Researcher: The starting design is a 90-residue minibinder: SLFRSIARYLRRNPDIEANKLSIVFGMAYYAGGKDAVDEFLERYGDLISIESVRALVEFIEENAGKPAFRNLVIIKPRIESFLKRRRAAQ

Its target is a carrier domain-containing protein from a Planctomycetota bacterium, possibly just one domain: MDVNDKDVREVFTEELGISEDQIVATLEYNTISEWDSIAHMRLIAALENKFDIMIDVDDVIEMSTFAIACDTVKKYVSEN

Predicted starting complex, target first:
């Protein structure tokens, strides 16, 4: 299964309720009101469901930007 | 379990950065609200360096006016109480 940033961006727009142009590589947790600590957990669950993966706690804690989220999802999908 | 997995991470990363530590507390809060935050601090809070806990409190205070920090502000008093107790124990 190939994962591209567009697929991850769709999850971000749906779960955070933000526009695609806000989702730059450096978009960071806690820098916009839509991506707070509670939204982070919804986002993780949505990524896990969409890509049929289970993200380890270490990676949940480390997922502070959109770029990292993309890299993380790609890592998990490639390991399946 | 979630808390045991977090504890394992913290043993490897006791000087965790404030933004990542805020995710740790977000996970606890999501799992069971303020009571879960209290339980987490009681059982595993000492795995976090005092400097990291202090840095998180300062990070929350510096950003308290920002909407993204609303939930962190809610749990901040519990983190402050823990920091105070821990400093008193030193």

How does the binder sit?

Modeller: All structures and binding changes here are computed, with no measurement to confirm them. On binder helix 2, I23, V24, M27 and Y30 cover a largely hydrophobic patch: target Y29, H40, M41, V57, V60 and I61. Binder K20 pairs with target E62. On helix 1, Y9 lies against target D58 and I61 and hydrogen-bonds to E62, while binder R12 forms a salt bridge with target D58.

Researcher: What does L2→S/K20→I/Y30→L do to the binder?

Modeller: It is predicted to weaken binding. Position 20 trades its salt bridge to target E62 for packing on I61, position 2 loses a faint contact, and position 30 adds target I38. The lost charge pair may matter, but no swap is isolated.

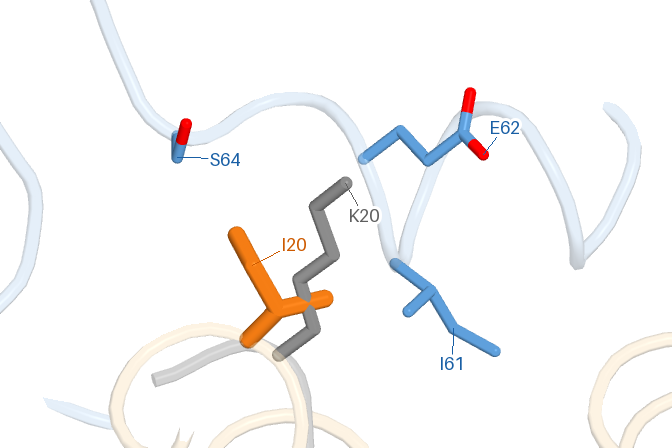
Binder K20→I beside target I61, E62 and S64, with the old side chain gray, the new one orange and target residues blue. These views use one predicted model apiece and draw its polar contacts as dashes; the text follows the consensus of the predictions, so the two can differ.

Researcher: And Y9→V/Y29→F?

Modeller: The calculation disfavors it. Valine still meets target D58 and I61 but cannot hydrogen-bond to E62, a plausible cost. Binder F29 only grazes target I38.

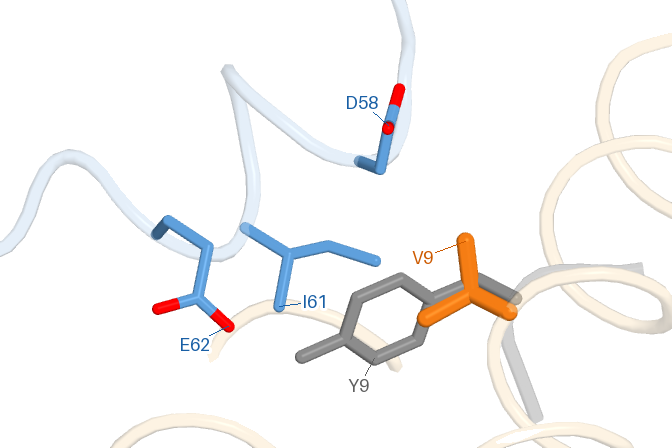
Binder Y9→V with target D58, I61 and E62.

Researcher: How about Y30→I/P67→Q?

Modeller: Predicted binding is about unchanged. Isoleucine keeps target M41 and adds I38, loop residue Q67 brushes target S33, and binder N19 gains hydrogen bonds. Extra contacts need not bring a benefit.

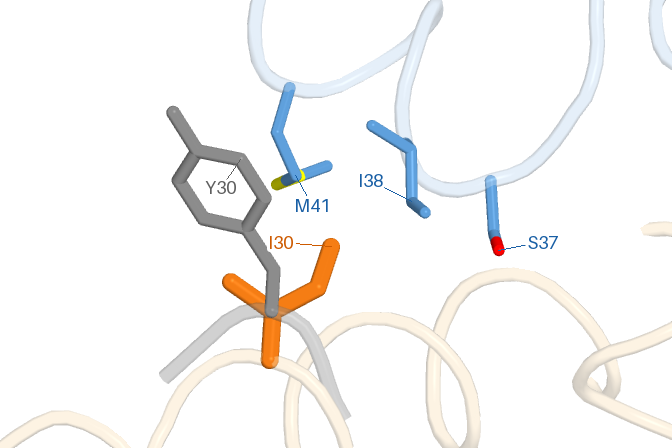
Binder Y30→I with target S37, I38 and M41.

Researcher: What about R12→Q alone?

Modeller: It ties in silico. The salt bridge to target D58 disappears, suggesting that it is dispensable, or offset by a new hydrogen bond from binder N19 to target N30.

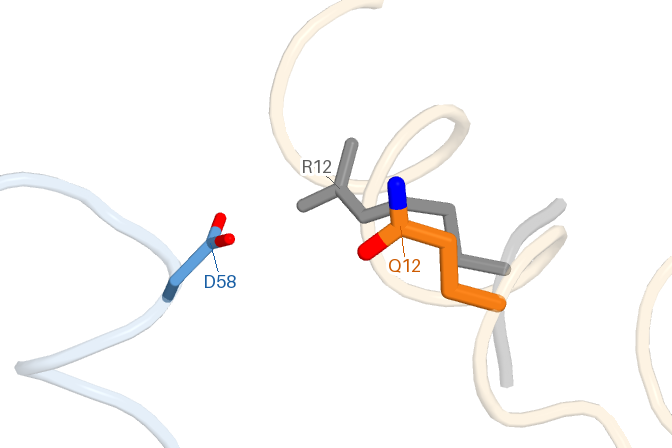
Binder R12→Q beside target D58.

Researcher: And Y9→W/M27→Y?

Modeller: This variant underperforms in silico. Both larger side chains keep their packing partners, but position 9 loses its hydrogen bond to target E62. That loss, or crowding at position 27, could be responsible.

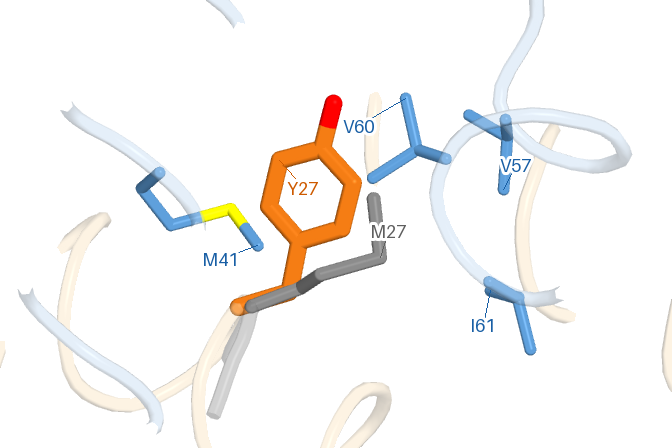
Binder M27→Y with target M41, V57, V60 and I61.

Researcher: How does R12→H/P67→K fare?

Modeller: It is disfavored by the calculation. Histidine gives up target D58, and lysine settles against target S33. Since glutamine at 12 is tolerated, the missing salt bridge alone seems an unlikely explanation.

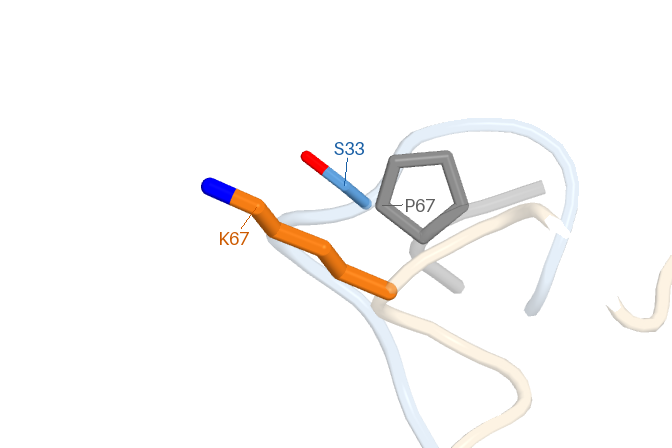
Binder P67→K beside target S33.

Researcher: What comes of K20→N/A28→V/E58→R?

Modeller: It is predicted to strengthen binding and replaces the start as the incumbent. Binder N20 exchanges the salt bridge for a hydrogen bond to the backbone of target I61. Binder N19 gains hydrogen bonds to target Y29 and N30, and binder N71 to target S37. The new V28 and R58 make no lasting target contact, though arginine may suit this acidic target from afar. The credit cannot be divided.

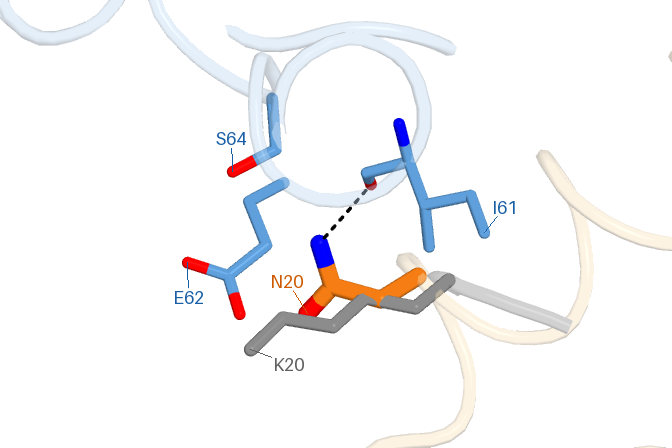
Binder K20→N with target I61, E62 and S64.

Researcher: And N19→I on that incumbent?

Modeller: The calculation finds little difference. This helix 2 position trades hydrogen bonds with target E28, N30 and the Y29 backbone for packing on E28, Y29 and S64. Binder S22 also loses its hydrogen bond. Gains and losses apparently balance.

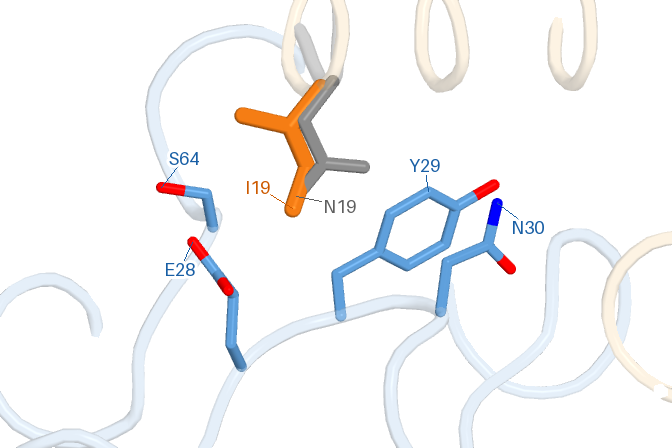
Binder N19→I with target E28, Y29, N30 and S64.

Researcher: What does L72→D do?

Modeller: It outperforms in silico and is carried forward. Either residue at this helix 5 position only skims target N30, but binder N19 now packs against target Y29, and binder S22 hydrogen-bonds to it. The benefit may be indirect.

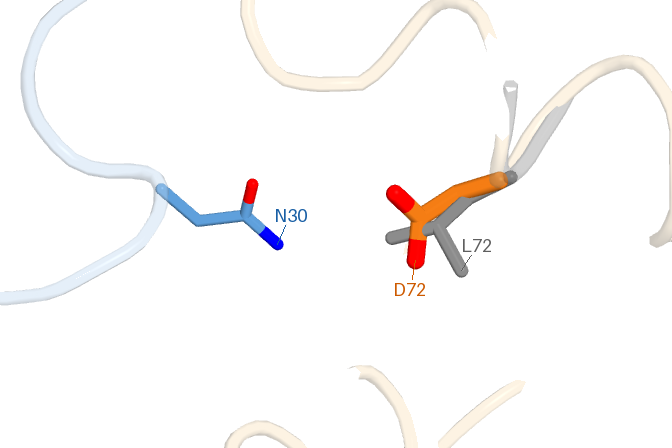
Binder L72→D beside target N30.

Researcher: And R12→S?

Modeller: Predicted binding holds level, so the incumbent keeps arginine. Again the salt bridge to target D58 goes without evident cost, perhaps because water competes well for exposed charges.

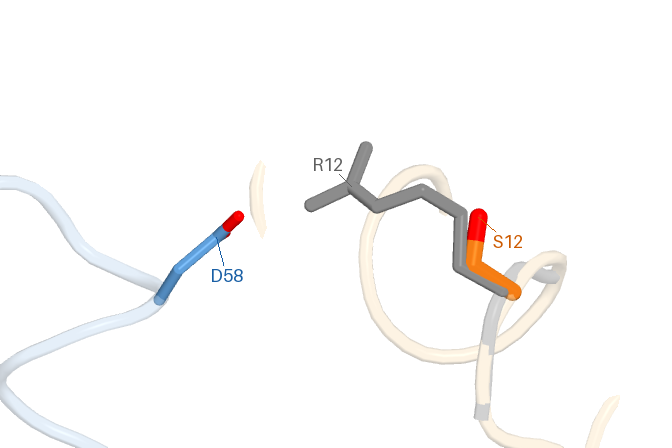
Binder R12→S beside target D58.

Researcher: How about Y9→L?

Modeller: It is predicted to weaken binding sharply. Tyrosine lies against target D58, I61 and E62 and hydrogen-bonds to E62; with leucine, the binder cannot be placed reliably. Alongside the valine and tryptophan variants, this suggests that tyrosine's ring and hydroxyl together anchor the interface.

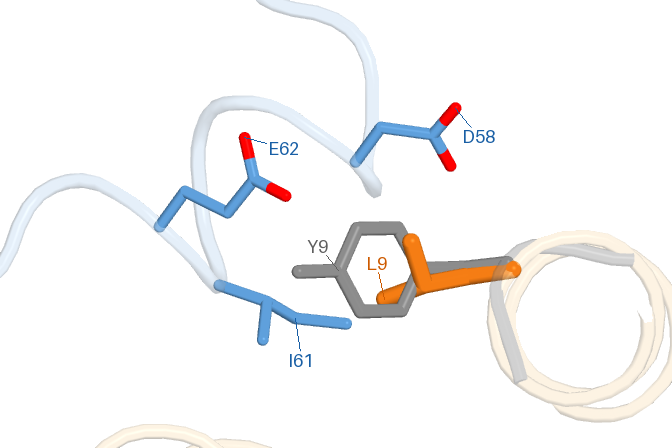
Binder Y9→L with target D58, I61 and E62.

Researcher: What happens with D72→Y?

Modeller: The calculation disfavors it. Tyrosine makes its own hydrogen bond to target Y29, but binder N19's packing and S22's bond there vanish, as does binder M27's contact with target M41. The new contact may displace more useful ones.

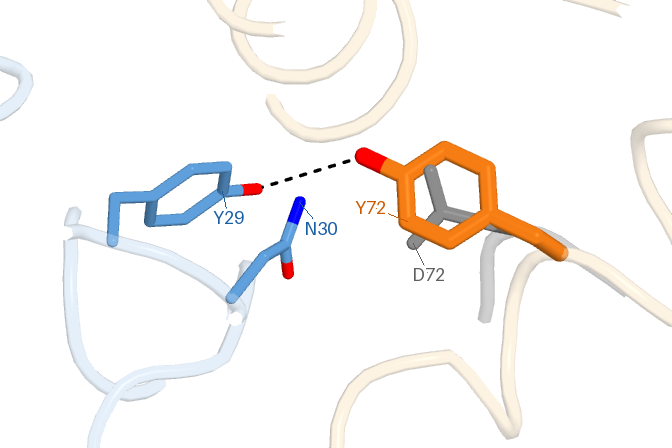
Binder D72→Y with target Y29 and N30.

Researcher: And N19→L/K84→E?

Modeller: This pair is favored by the calculation and becomes the incumbent. Leucine replaces hydrogen bonds to target E28 and Y29 with packing across E28, Y29 and S64. Binder E84, on helix 5, has no persistent target contact. Leucine's shape may fit better than isoleucine's, but the background differs and E84 could contribute.

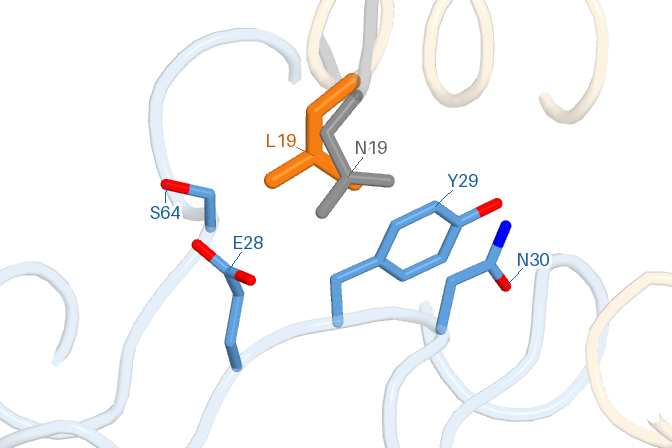
Binder N19→L with target E28, Y29, N30 and S64.

Researcher: What about L19→T/F69→L?

Modeller: It comes out about even in silico, and the incumbent stays. Threonine keeps leucine's partners and adds a hydrogen bond to target E28. Loop position 69 lets go of target N30, while binder F59 picks it up, possibly compensating.

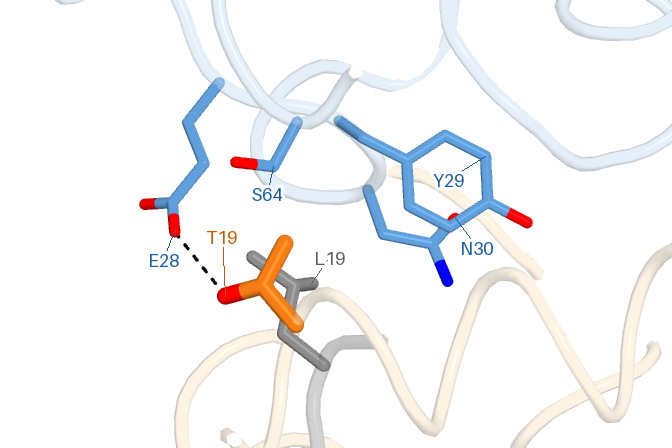
Binder L19→T with target E28, Y29, N30 and S64.

Researcher: How does S22→D/I23→V/F69→L do?

Modeller: It underperforms in silico. The shorter valine retains target Y29 and I61 but loses H40 and S64. Position 22 shifts its hydrogen bond from target N30 to Y29, and position 69 again loses contact. Thinner central packing or added negative charge could explain the result.

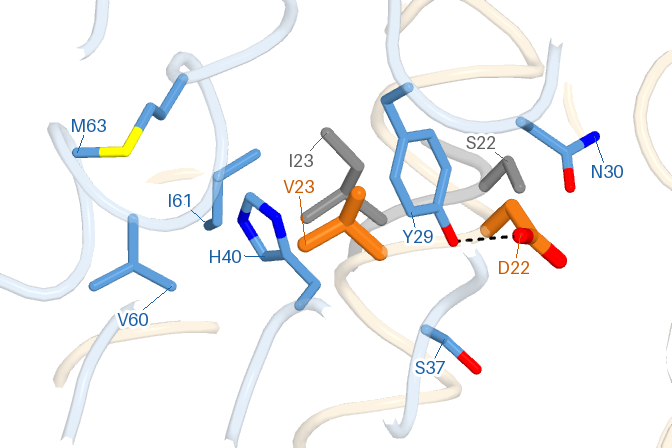
Binder I23→V and S22→D with target Y29, N30, H40, I61 and nearby residues.

Researcher: And I6→S/L19→M/Y30→I?

Modeller: The calculation strongly disfavors it. Methionine keeps leucine's partners, and position 30 adds target S37, while binder N71 loses its bond there. The contacts hardly explain so large a drop. Position 6 is marginal to the interface either way, so serine might instead loosen the binder's own core.

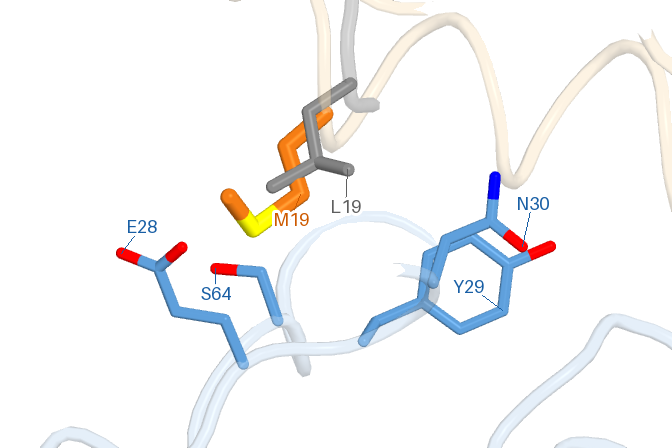
Binder L19→M with target E28, Y29, N30 and S64.

Researcher: What about S5→M/Y9→L/F69→H?

Modeller: Binding is predicted to weaken greatly. In the incumbent, S5 meets target V57, Y9 bonds to target E62, and F69 meets target N30; the variant has no dependable bound arrangement. Y9→L does this alone, so the other swaps cannot be judged.

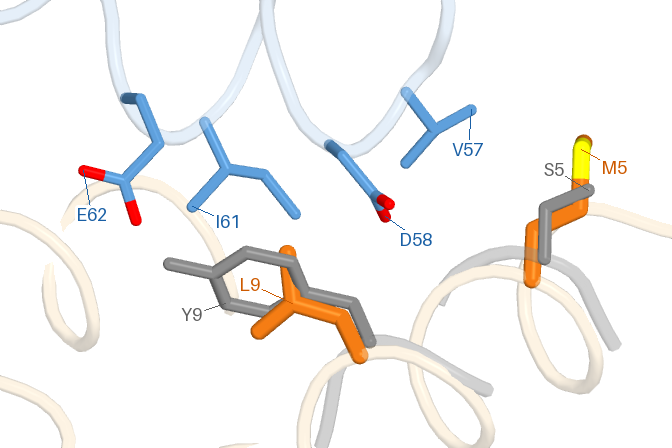
Binder Y9→L and S5→M with target V57, D58, I61 and E62.

Researcher: Which design is best overall?

Modeller: The one carrying N19→L/K20→N/A28→V/E58→R/L72→D/K84→E, which far outperforms the start in silico and has a confidently predicted interface: SLFRSIARYLRRNPDIEALNLSIVFGMVYYAGGKDAVDEFLERYGDLISIESVRALVRFIEENAGKPAFRNDVIIKPRIESFLERRRAAQ

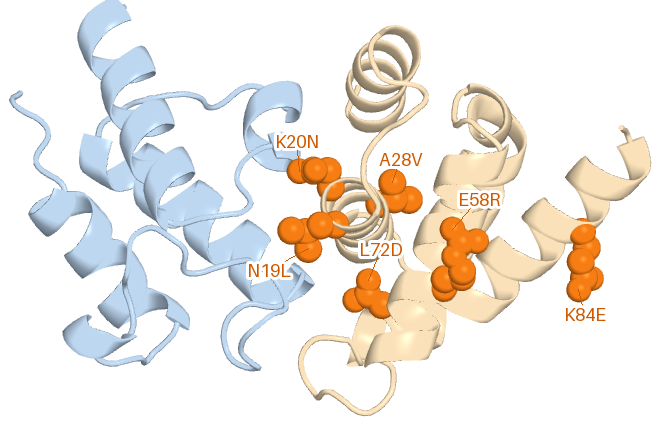
The final complex, with the target pale blue, the binder pale orange and side chains that differ from the start as orange spheres.

Researcher: What does this target want from a binder?

Modeller: The predictions most clearly favor tyrosine at binder position 9, lying against target D58 and I61 and hydrogen-bonding to E62. The favored design also covers the target's nonpolar patch with binder I23, V24, M27 and Y30, although isoleucine appears tolerated at 30.

Around that center, the predictions favor leucine at 19 against target Y29 and asparagine at 20 reaching the backbone of target I61, though both arrive with other swaps and 19 also appears to accept threonine. Aspartate is preferred at 72, while the salt bridge from 12 looks optional.

They argue against replacing binder Y9 or putting tyrosine at 72. Less certainly, because those swaps come in groups, they discourage serine at 6, aspartate at 22, a smaller side chain at 23 and a bulkier one at 27.